Designing a minibinder for arsenate reductase

An arginine sits between a proline and a cysteine in a loop of arsenate reductase from Pseudomonadota, offering a binder both a positive charge and a long side chain to lie against. A neighbouring helix and strands complete the site. Every structure and binding outcome here is computed, not measured in an assay.

The target: MPTTIYHNPRCSKSRETLALLQQHGVTPDVVLYLENPPSRTRLKELLKALGMKSRDILRTKEKEYEDLGLADAKLSETALLDAIAAHPRLLERPIVVVGERAVIGRPPENVLALLGDAKPS

The starting 75-residue binder: SPRSEEARALYVFLLRQWMRRSRAFEREIRRLRRRGSGAARRRARRLERAWRRFQRAHYERMQRVMKFANGGDED

The two are predicted to dock like this:
Amino acid sequence: MPTTIYHNPRCSKSRETLALLQQHGVTPDVVLYLENPPSRTRLKELLKALGMKSRDILRTKEKEYEDLGLADAKLSETALLDAIAAHPRLLERPIVVVGERAVIGRPPENVLALLGDAKPS
Amino acid sequence: SPRSEEARALYVFLLRQWMRRSRAFEREIRRLRRRGSGAARRRARRLERAWRRFQRAHYERMQRVMKFANGGDED
């Protein structure tokens, strides 16, 4: 199954997660999401694979979080995803996807739950 | 620090190289598999082995650089 990582090379957890994948013989497709931000549609797919909602992947420490008023509980799911798509620094990282499942690599070892060939079948 | 920034720049360079070379290997392997002949299958297997050797060597380079890439992280 193909593996994808939404990667920020300036983030230590993102680097450590990619290294774990490589160490386990996985060659993920790497999305440098700050350069190639996921669309709203893609973000919805990620949330479904994660089993999460938009606020679970929203980085509240970023200046854009305050500037855009994203703490407002009345904001719709769509509005939050549009904000993340327009301001990809808001996206929590790394996100690793295998098939229909995903994890956030925080801690990086979360990715090991997605690796289905720890036992030969 | 300036050494950490240099290490991160080198890490990004190696990462982009790894991404480009991996995509090139995958494309050629797919092309050979679509042909389906015995000769094409044998060449695809040889390329797959070369690709795995490349991945391991490049991973080791990235690991050596990564230990110096701390500092200035966006955590």
């Amino acid at each position: 199954m193909p593996t994808t990582i939404y990667h920020n090379p300036r983030c230590s957890k993102s680097r450590e997660t990619l290294a774990l994948l490589q160490q386990h013989g996985v060659t993920p497709d790497v999305v440098l999401y700050l350069e190639n931000p996921p669309s709203r549609t893609r973000l919805k797919e990620l949330l479904k694979a994660l089993g999460m909602k938009s606020r679970d992947i929203l980085r509240t420490k970023e200046k854009e979080y305050e500037d855009l008023g994203l703490a407002d509980a009345k904001l719709s799911e769509t509005a939050l995803l549009d904000a993340i798509a327009a301001h990809p620094r808001l996206l929590e990282r790394p996100i690793v996807v295998v098939g229909e499942r995903a994890v956030i690599g925080r801690p990086p070892e979360n990715v090991l739950a997605l690796l289905g060939d720890a036992k030969p079948s | 620090s300036p050494r950490s920034e240099e290490a991160r720049a080198l890490y990004v360079f190696l990462l982009r190289q790894w991404m480009r070379r991996s995509r090139a290997f995958e494309r050629e392997i797919r092309r050979l598999r679509r042909r389906g002949s015995g000769a094409a299958r044998r060449r695809a297997r040889r390329l797959e082995r070369a690709w795995r050797r490349f991945q391991r060597a490049h991973y080791e380079r990235m690991q050596r650089v990564m230990k110096f890439a701390n500092g200035g992280d966006e955590d």

Initially, the binder's first helix runs from the target's Pro9 and Arg10 to its Val30. The second helix meets the target helix around Ala19 and Gln22, and an acidic tail reaches the target's Arg10 and Arg15. Each design mutates the best binder so far, the working design.

Let's talk about tryptophan 18 to asparagine. It is predicted to help binding, and is kept. This first-helix tryptophan rests against the target's Gln22, Thr27 and Pro28, whereas asparagine makes no lasting contact. Binder Tyr59 also trades target Gln23 for Leu18, but the contacts don't readily explain the gain.

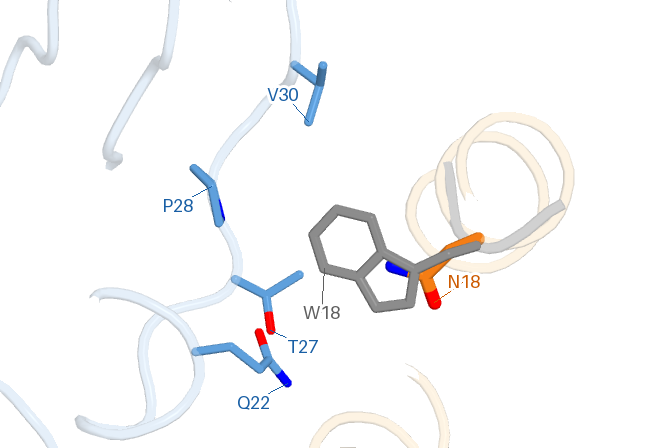
Tryptophan 18 (old, gray) to asparagine (new, orange), with target Gln22, Thr27, Pro28 and Val30 in blue. These views use one predicted model apiece and draw its polar contacts as dashes; the description keeps to bonds found in a majority of the models.

The variant with valine 12 to aspartate and asparagine 18 to phenylalanine shows better predicted binding, and both mutations stay. Position 12 exchanges contact with target Pro9 for a salt bridge to Arg10, while the new ring lies against target Pro28 and Val30. Charge pairing, nonpolar contact or both could be responsible.

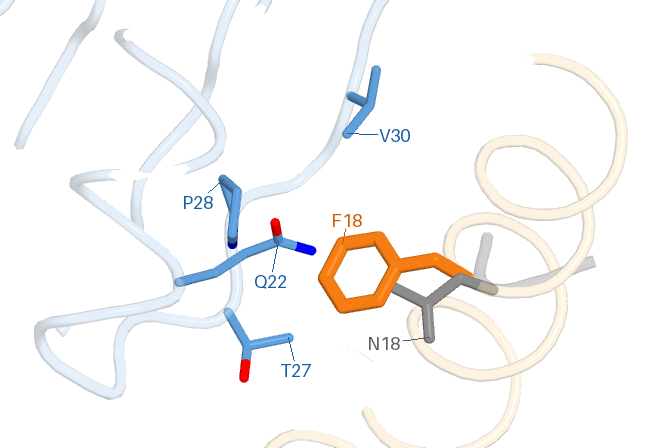
Asparagine 18 to phenylalanine, with target Pro28 and Val30.

With leucine 15 to phenylalanine and arginine 23 to glutamate, modelled affinity comes out far behind the working design. Binder Leu15 nestles against target His7 and Pro9, while binder Arg23 has no steady partner. The variant cannot be placed reliably, so crowding by the ring is only a guess.

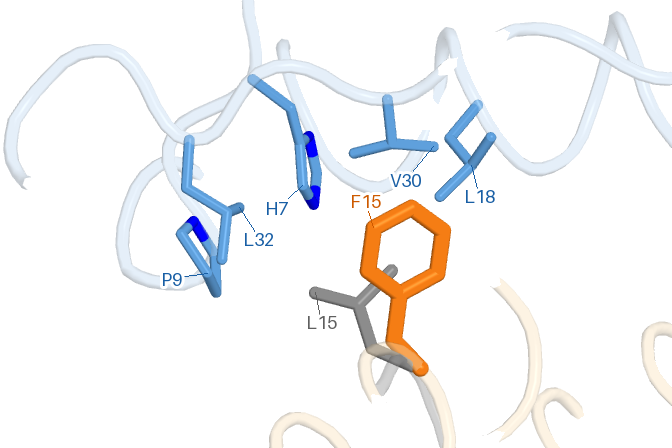
Leucine 15 to phenylalanine, overlaid on the earlier pose, with target His7 and Pro9.

The computed outcome of glutamine 55 to leucine and tyrosine 59 to phenylalanine is a more stable complex, so both carry forward. In the second helix, position 55 gives up hydrogen bonds to target Thr27 and the Val26 backbone. Ring 59 keeps target Ala19 and Gln22 and swaps Gln23 for Leu18, a nonpolar neighbour that may suit the loss of its hydroxyl.

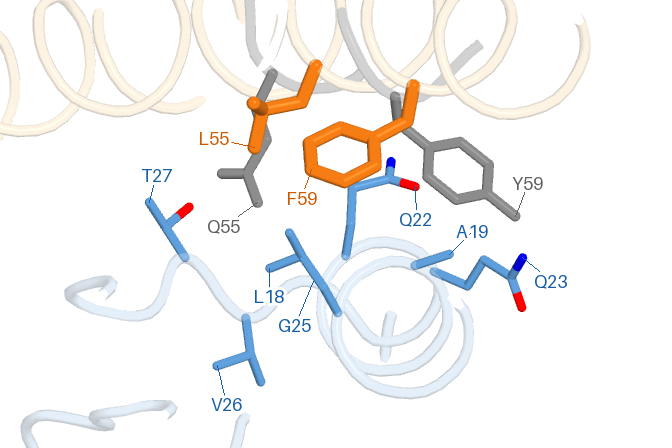
Tyrosine 59 to phenylalanine and glutamine 55 to leucine, with target Leu18, Ala19, Gln22 and Thr27.

Within the first helix, aspartate 12 to valine with methionine 19 to glutamine strongly disfavors predicted binding. Valine forfeits the salt bridge to target Arg10. Glutamine hydrogen-bonds to the target's Val30 backbone but loses methionine's contact with Leu32, and binder Leu15 leaves target His7 and Pro9. The new bond apparently cannot cover these losses.

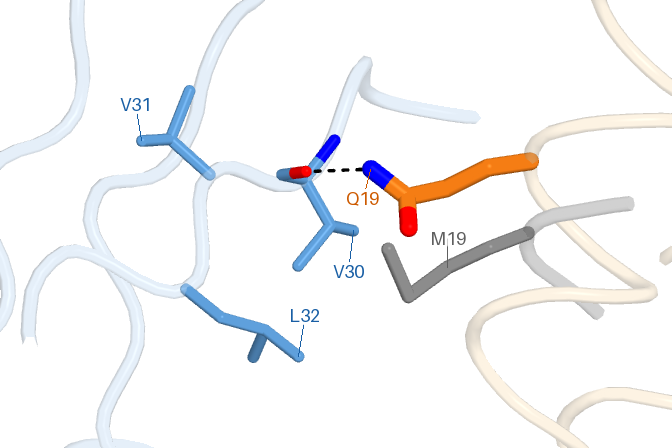
Methionine 19 to glutamine, with target Val30, Val31 and Leu32.

Our model estimates that glutamine 63 to methionine with glutamate 74 to valine greatly diminishes binding. Position 63 only grazes the target either way. In the tail, however, Glu74 hydrogen-bonds with target Asn8, Arg10 and Arg93 and pairs with Arg89. Valine keeps none of this, a plausible cost in such a positive neighbourhood.

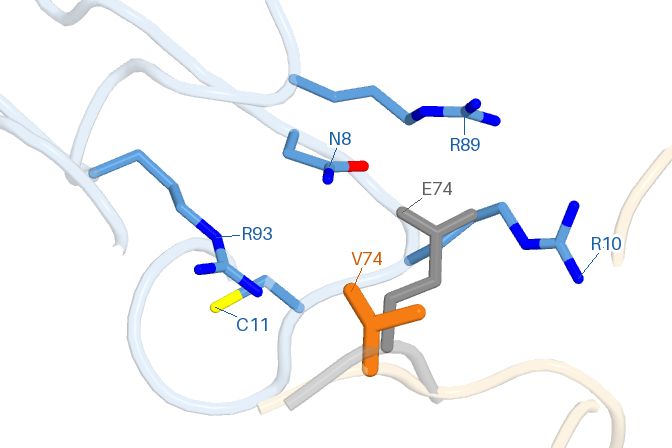
Glutamate 74 to valine, with target Asn8, Arg10, Arg89 and Arg93.

Consider phenylalanine 18 to leucine with glycine 72 to tyrosine. Together they are predicted to hurt binding badly. Phenylalanine covers target Thr27 and Val30, while the smaller leucine merely brushes Gln22. Tail position 72 skims target Arg10 before and after, offering no obvious compensation.

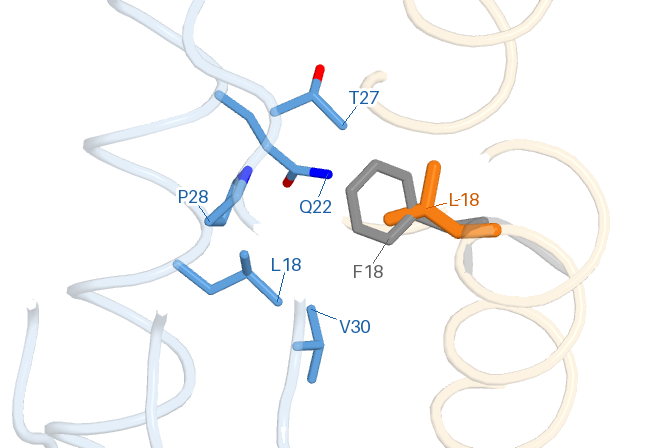
Phenylalanine 18 to leucine, with target Gln22, Thr27 and Val30.

The variant with arginine 8 to histidine and glutamate 60 to leucine shows better computed binding and becomes the working design. Histidine stays against target Arg10 without arginine's full positive charge, probably easing repulsion. That target arginine gains bonds to binder Glu5 and Gly72 but loses its bridge to Asp12. Position 60 has no steady contact in either form.

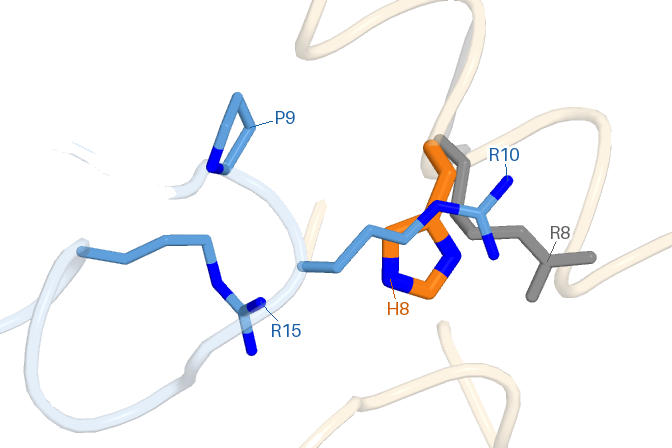
Arginine 8 to histidine, with target Pro9, Arg10 and Arg15.

For leucine 15 to threonine with tryptophan 51 to tyrosine, expected affinity falls far behind. The leucine lies on target His7 and Pro9, and the second-helix tryptophan both touches and hydrogen-bonds to target Thr27. Both replacements shed nonpolar surface, but no dependable structure emerges to show which matters.

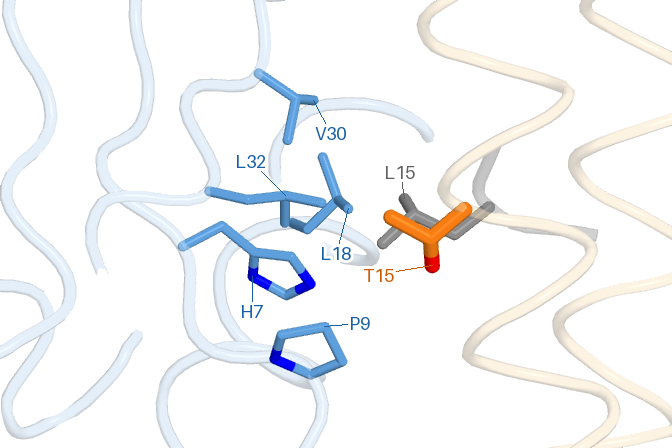
Leucine 15 to threonine, with target His7, Pro9 and Val30.

The predicted outcome of leucine 15 to tyrosine and aspartate 73 to glutamate is a much less stable complex. Tyrosine adds bulk where leucine meets target His7 and Pro9, and glutamate lengthens the tail side chain that pairs with target Arg15. The variant's placement is too uncertain to reveal new contacts.

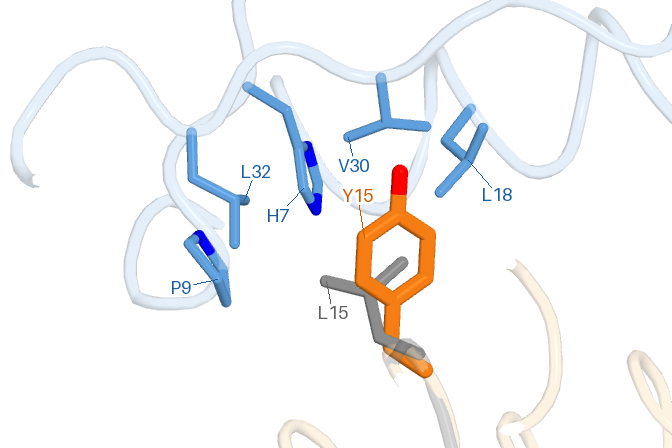
Leucine 15 to tyrosine, overlaid on the earlier pose, with target His7 and Pro9.

Within the binding region, aspartate 12 to arginine with phenylalanine 59 to lysine strongly disfavors modelled binding. Arginine lies closer against target Pro9 than aspartate does, but brings positive charge near Arg10. Lysine retains target Gln22 while losing Leu18 and Ala19. Repulsion and lost nonpolar contact may both contribute.

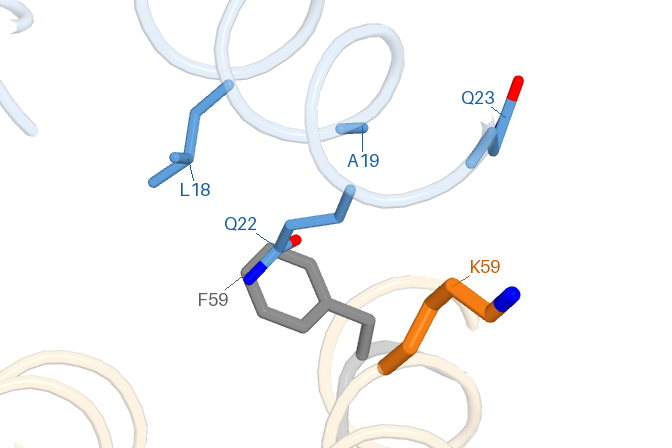
Phenylalanine 59 to lysine, with target Leu18, Ala19 and Gln22.

Our model estimates that tyrosine 11 to asparagine sharply diminishes binding. This first-helix ring lies against target Pro9 and Arg15, and without it the binder finds no convincing position. Here a single mutation is responsible, probably because a short amide cannot supply the broad face that proline and arginine stack on.

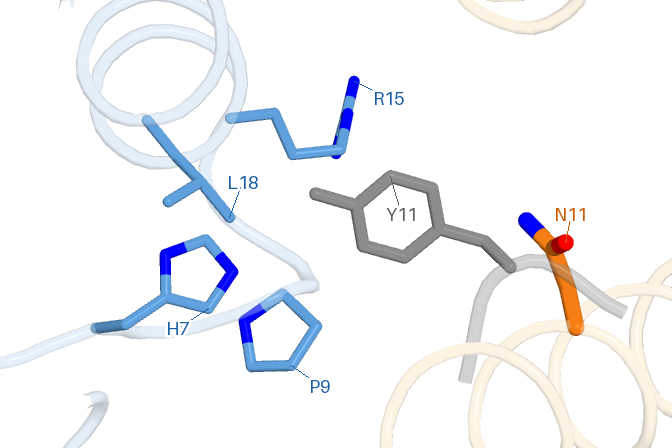
Tyrosine 11 to asparagine, overlaid on the earlier pose, with target Pro9 and Arg15.

Let's turn to histidine 8 to glycine with tyrosine 11 to glutamate. The pair is predicted to hurt binding severely. It removes the rings resting on target Arg10, Pro9 and Arg15, and glycine may also loosen the helix. No reliable arrangement emerges, despite the added negative charge.

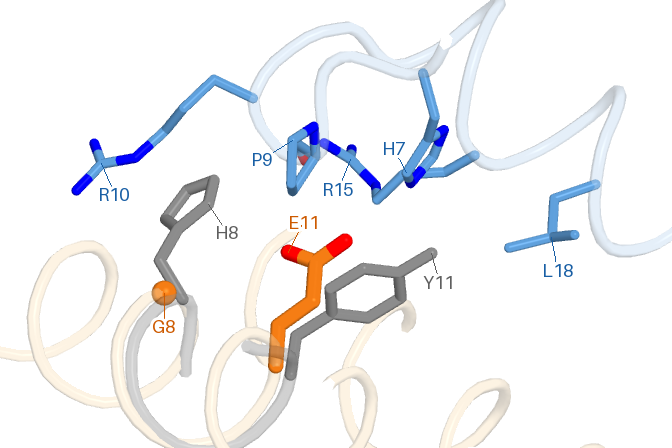
Tyrosine 11 to glutamate and histidine 8 to glycine, overlaid on the earlier pose, with target Pro9, Arg10 and Arg15.

The variant with arginine 3 to leucine and methionine 62 to glutamine shows better predicted binding and is adopted. Neither original residue steadily touches the target, nor does the new leucine, but glutamine hydrogen-bonds from the second helix to target Gln22. Binder Tyr11 gains a hydrogen bond to target His7, and binder Asp12 takes the Arg10 salt bridge back from Glu5. These gains may outweigh losses such as binder Trp51's hydrogen bond to target Thr27.

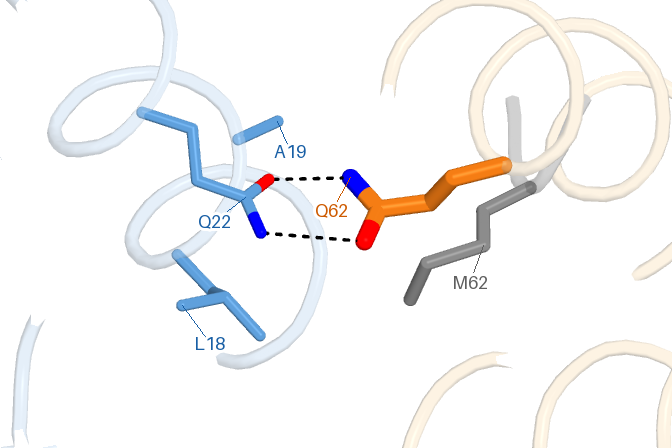
Methionine 62 to glutamine, with target Leu18, Ala19 and Gln22.

With histidine 8 to tryptophan and aspartate 73 to tyrosine, computed affinity comes out behind. Either ring at position 8 leans on target Arg10. Tyrosine, though, loses aspartate's contact with that arginine and its salt bridge to target Arg15, which may explain the decline.

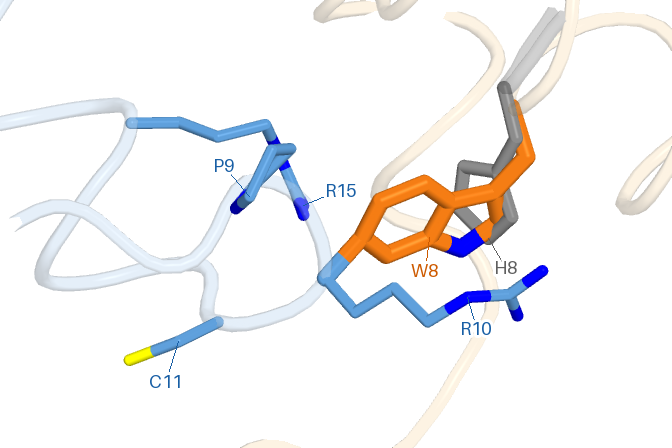
Histidine 8 to tryptophan, with target Pro9, Arg10 and Arg15.

The predicted outcome of tryptophan 51 to phenylalanine is a complex about as stable as before, so tryptophan stays. The smaller ring scarcely reaches target Thr27, suggesting that tryptophan's closer contact there adds little.

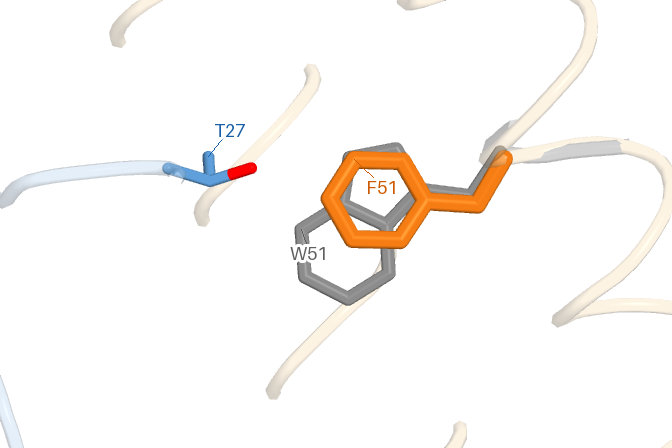
Tryptophan 51 to phenylalanine, with target Thr27.

Within the first helix, histidine 8 to arginine with leucine 15 to methionine strongly disfavors predicted binding. Positive charge returns to the position beside target Arg10, and a flexible chain replaces the branched one on target His7, Pro9 and Val30. Either could matter, and the new contacts cannot be modelled with confidence.

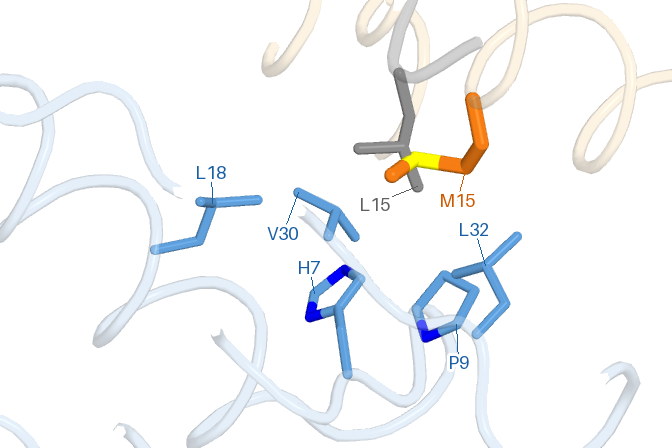
Leucine 15 to methionine, with target His7, Pro9 and Val30.

The best design therefore carries Leu3, His8, Asp12, Phe18, Leu55, Phe59, Leu60 and Gln62. It is predicted to bind far better than the starting binder, with a confidently modelled interface.

Its sequence: SPLSEEAHALYDFLLRQFMRRSRAFEREIRRLRRRGSGAARRRARRLERAWRRFLRAHFLRQQRVMKFANGGDED

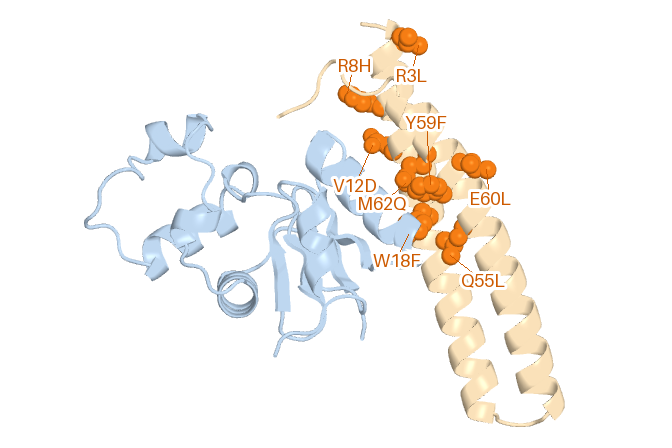
The final complex, with the target pale blue, the binder pale orange and the changed side chains as orange spheres.

What does this target want? Along the binder's first helix, the predictions favor aromatic Tyr11 against target Pro9 and Arg15, with nonpolar Leu15, Phe18 and Met19 over the strands. Every design replacing Leu15 fares far worse, though each carries a second mutation. On the second helix, they favor a nonpolar ring at 59 and a hydrogen-bonding glutamine at 62, both facing target Gln22, while position 51 accepts tryptophan or phenylalanine.

Around the target's arginines, the predictions favor histidine at binder position 8 and acidic side chains at 12, 73 and 74, although this evidence also comes from paired mutations. They argue against putting positive charge near target Arg10, stripping acids from the tail, or shrinking Tyr11 to a short polar residue.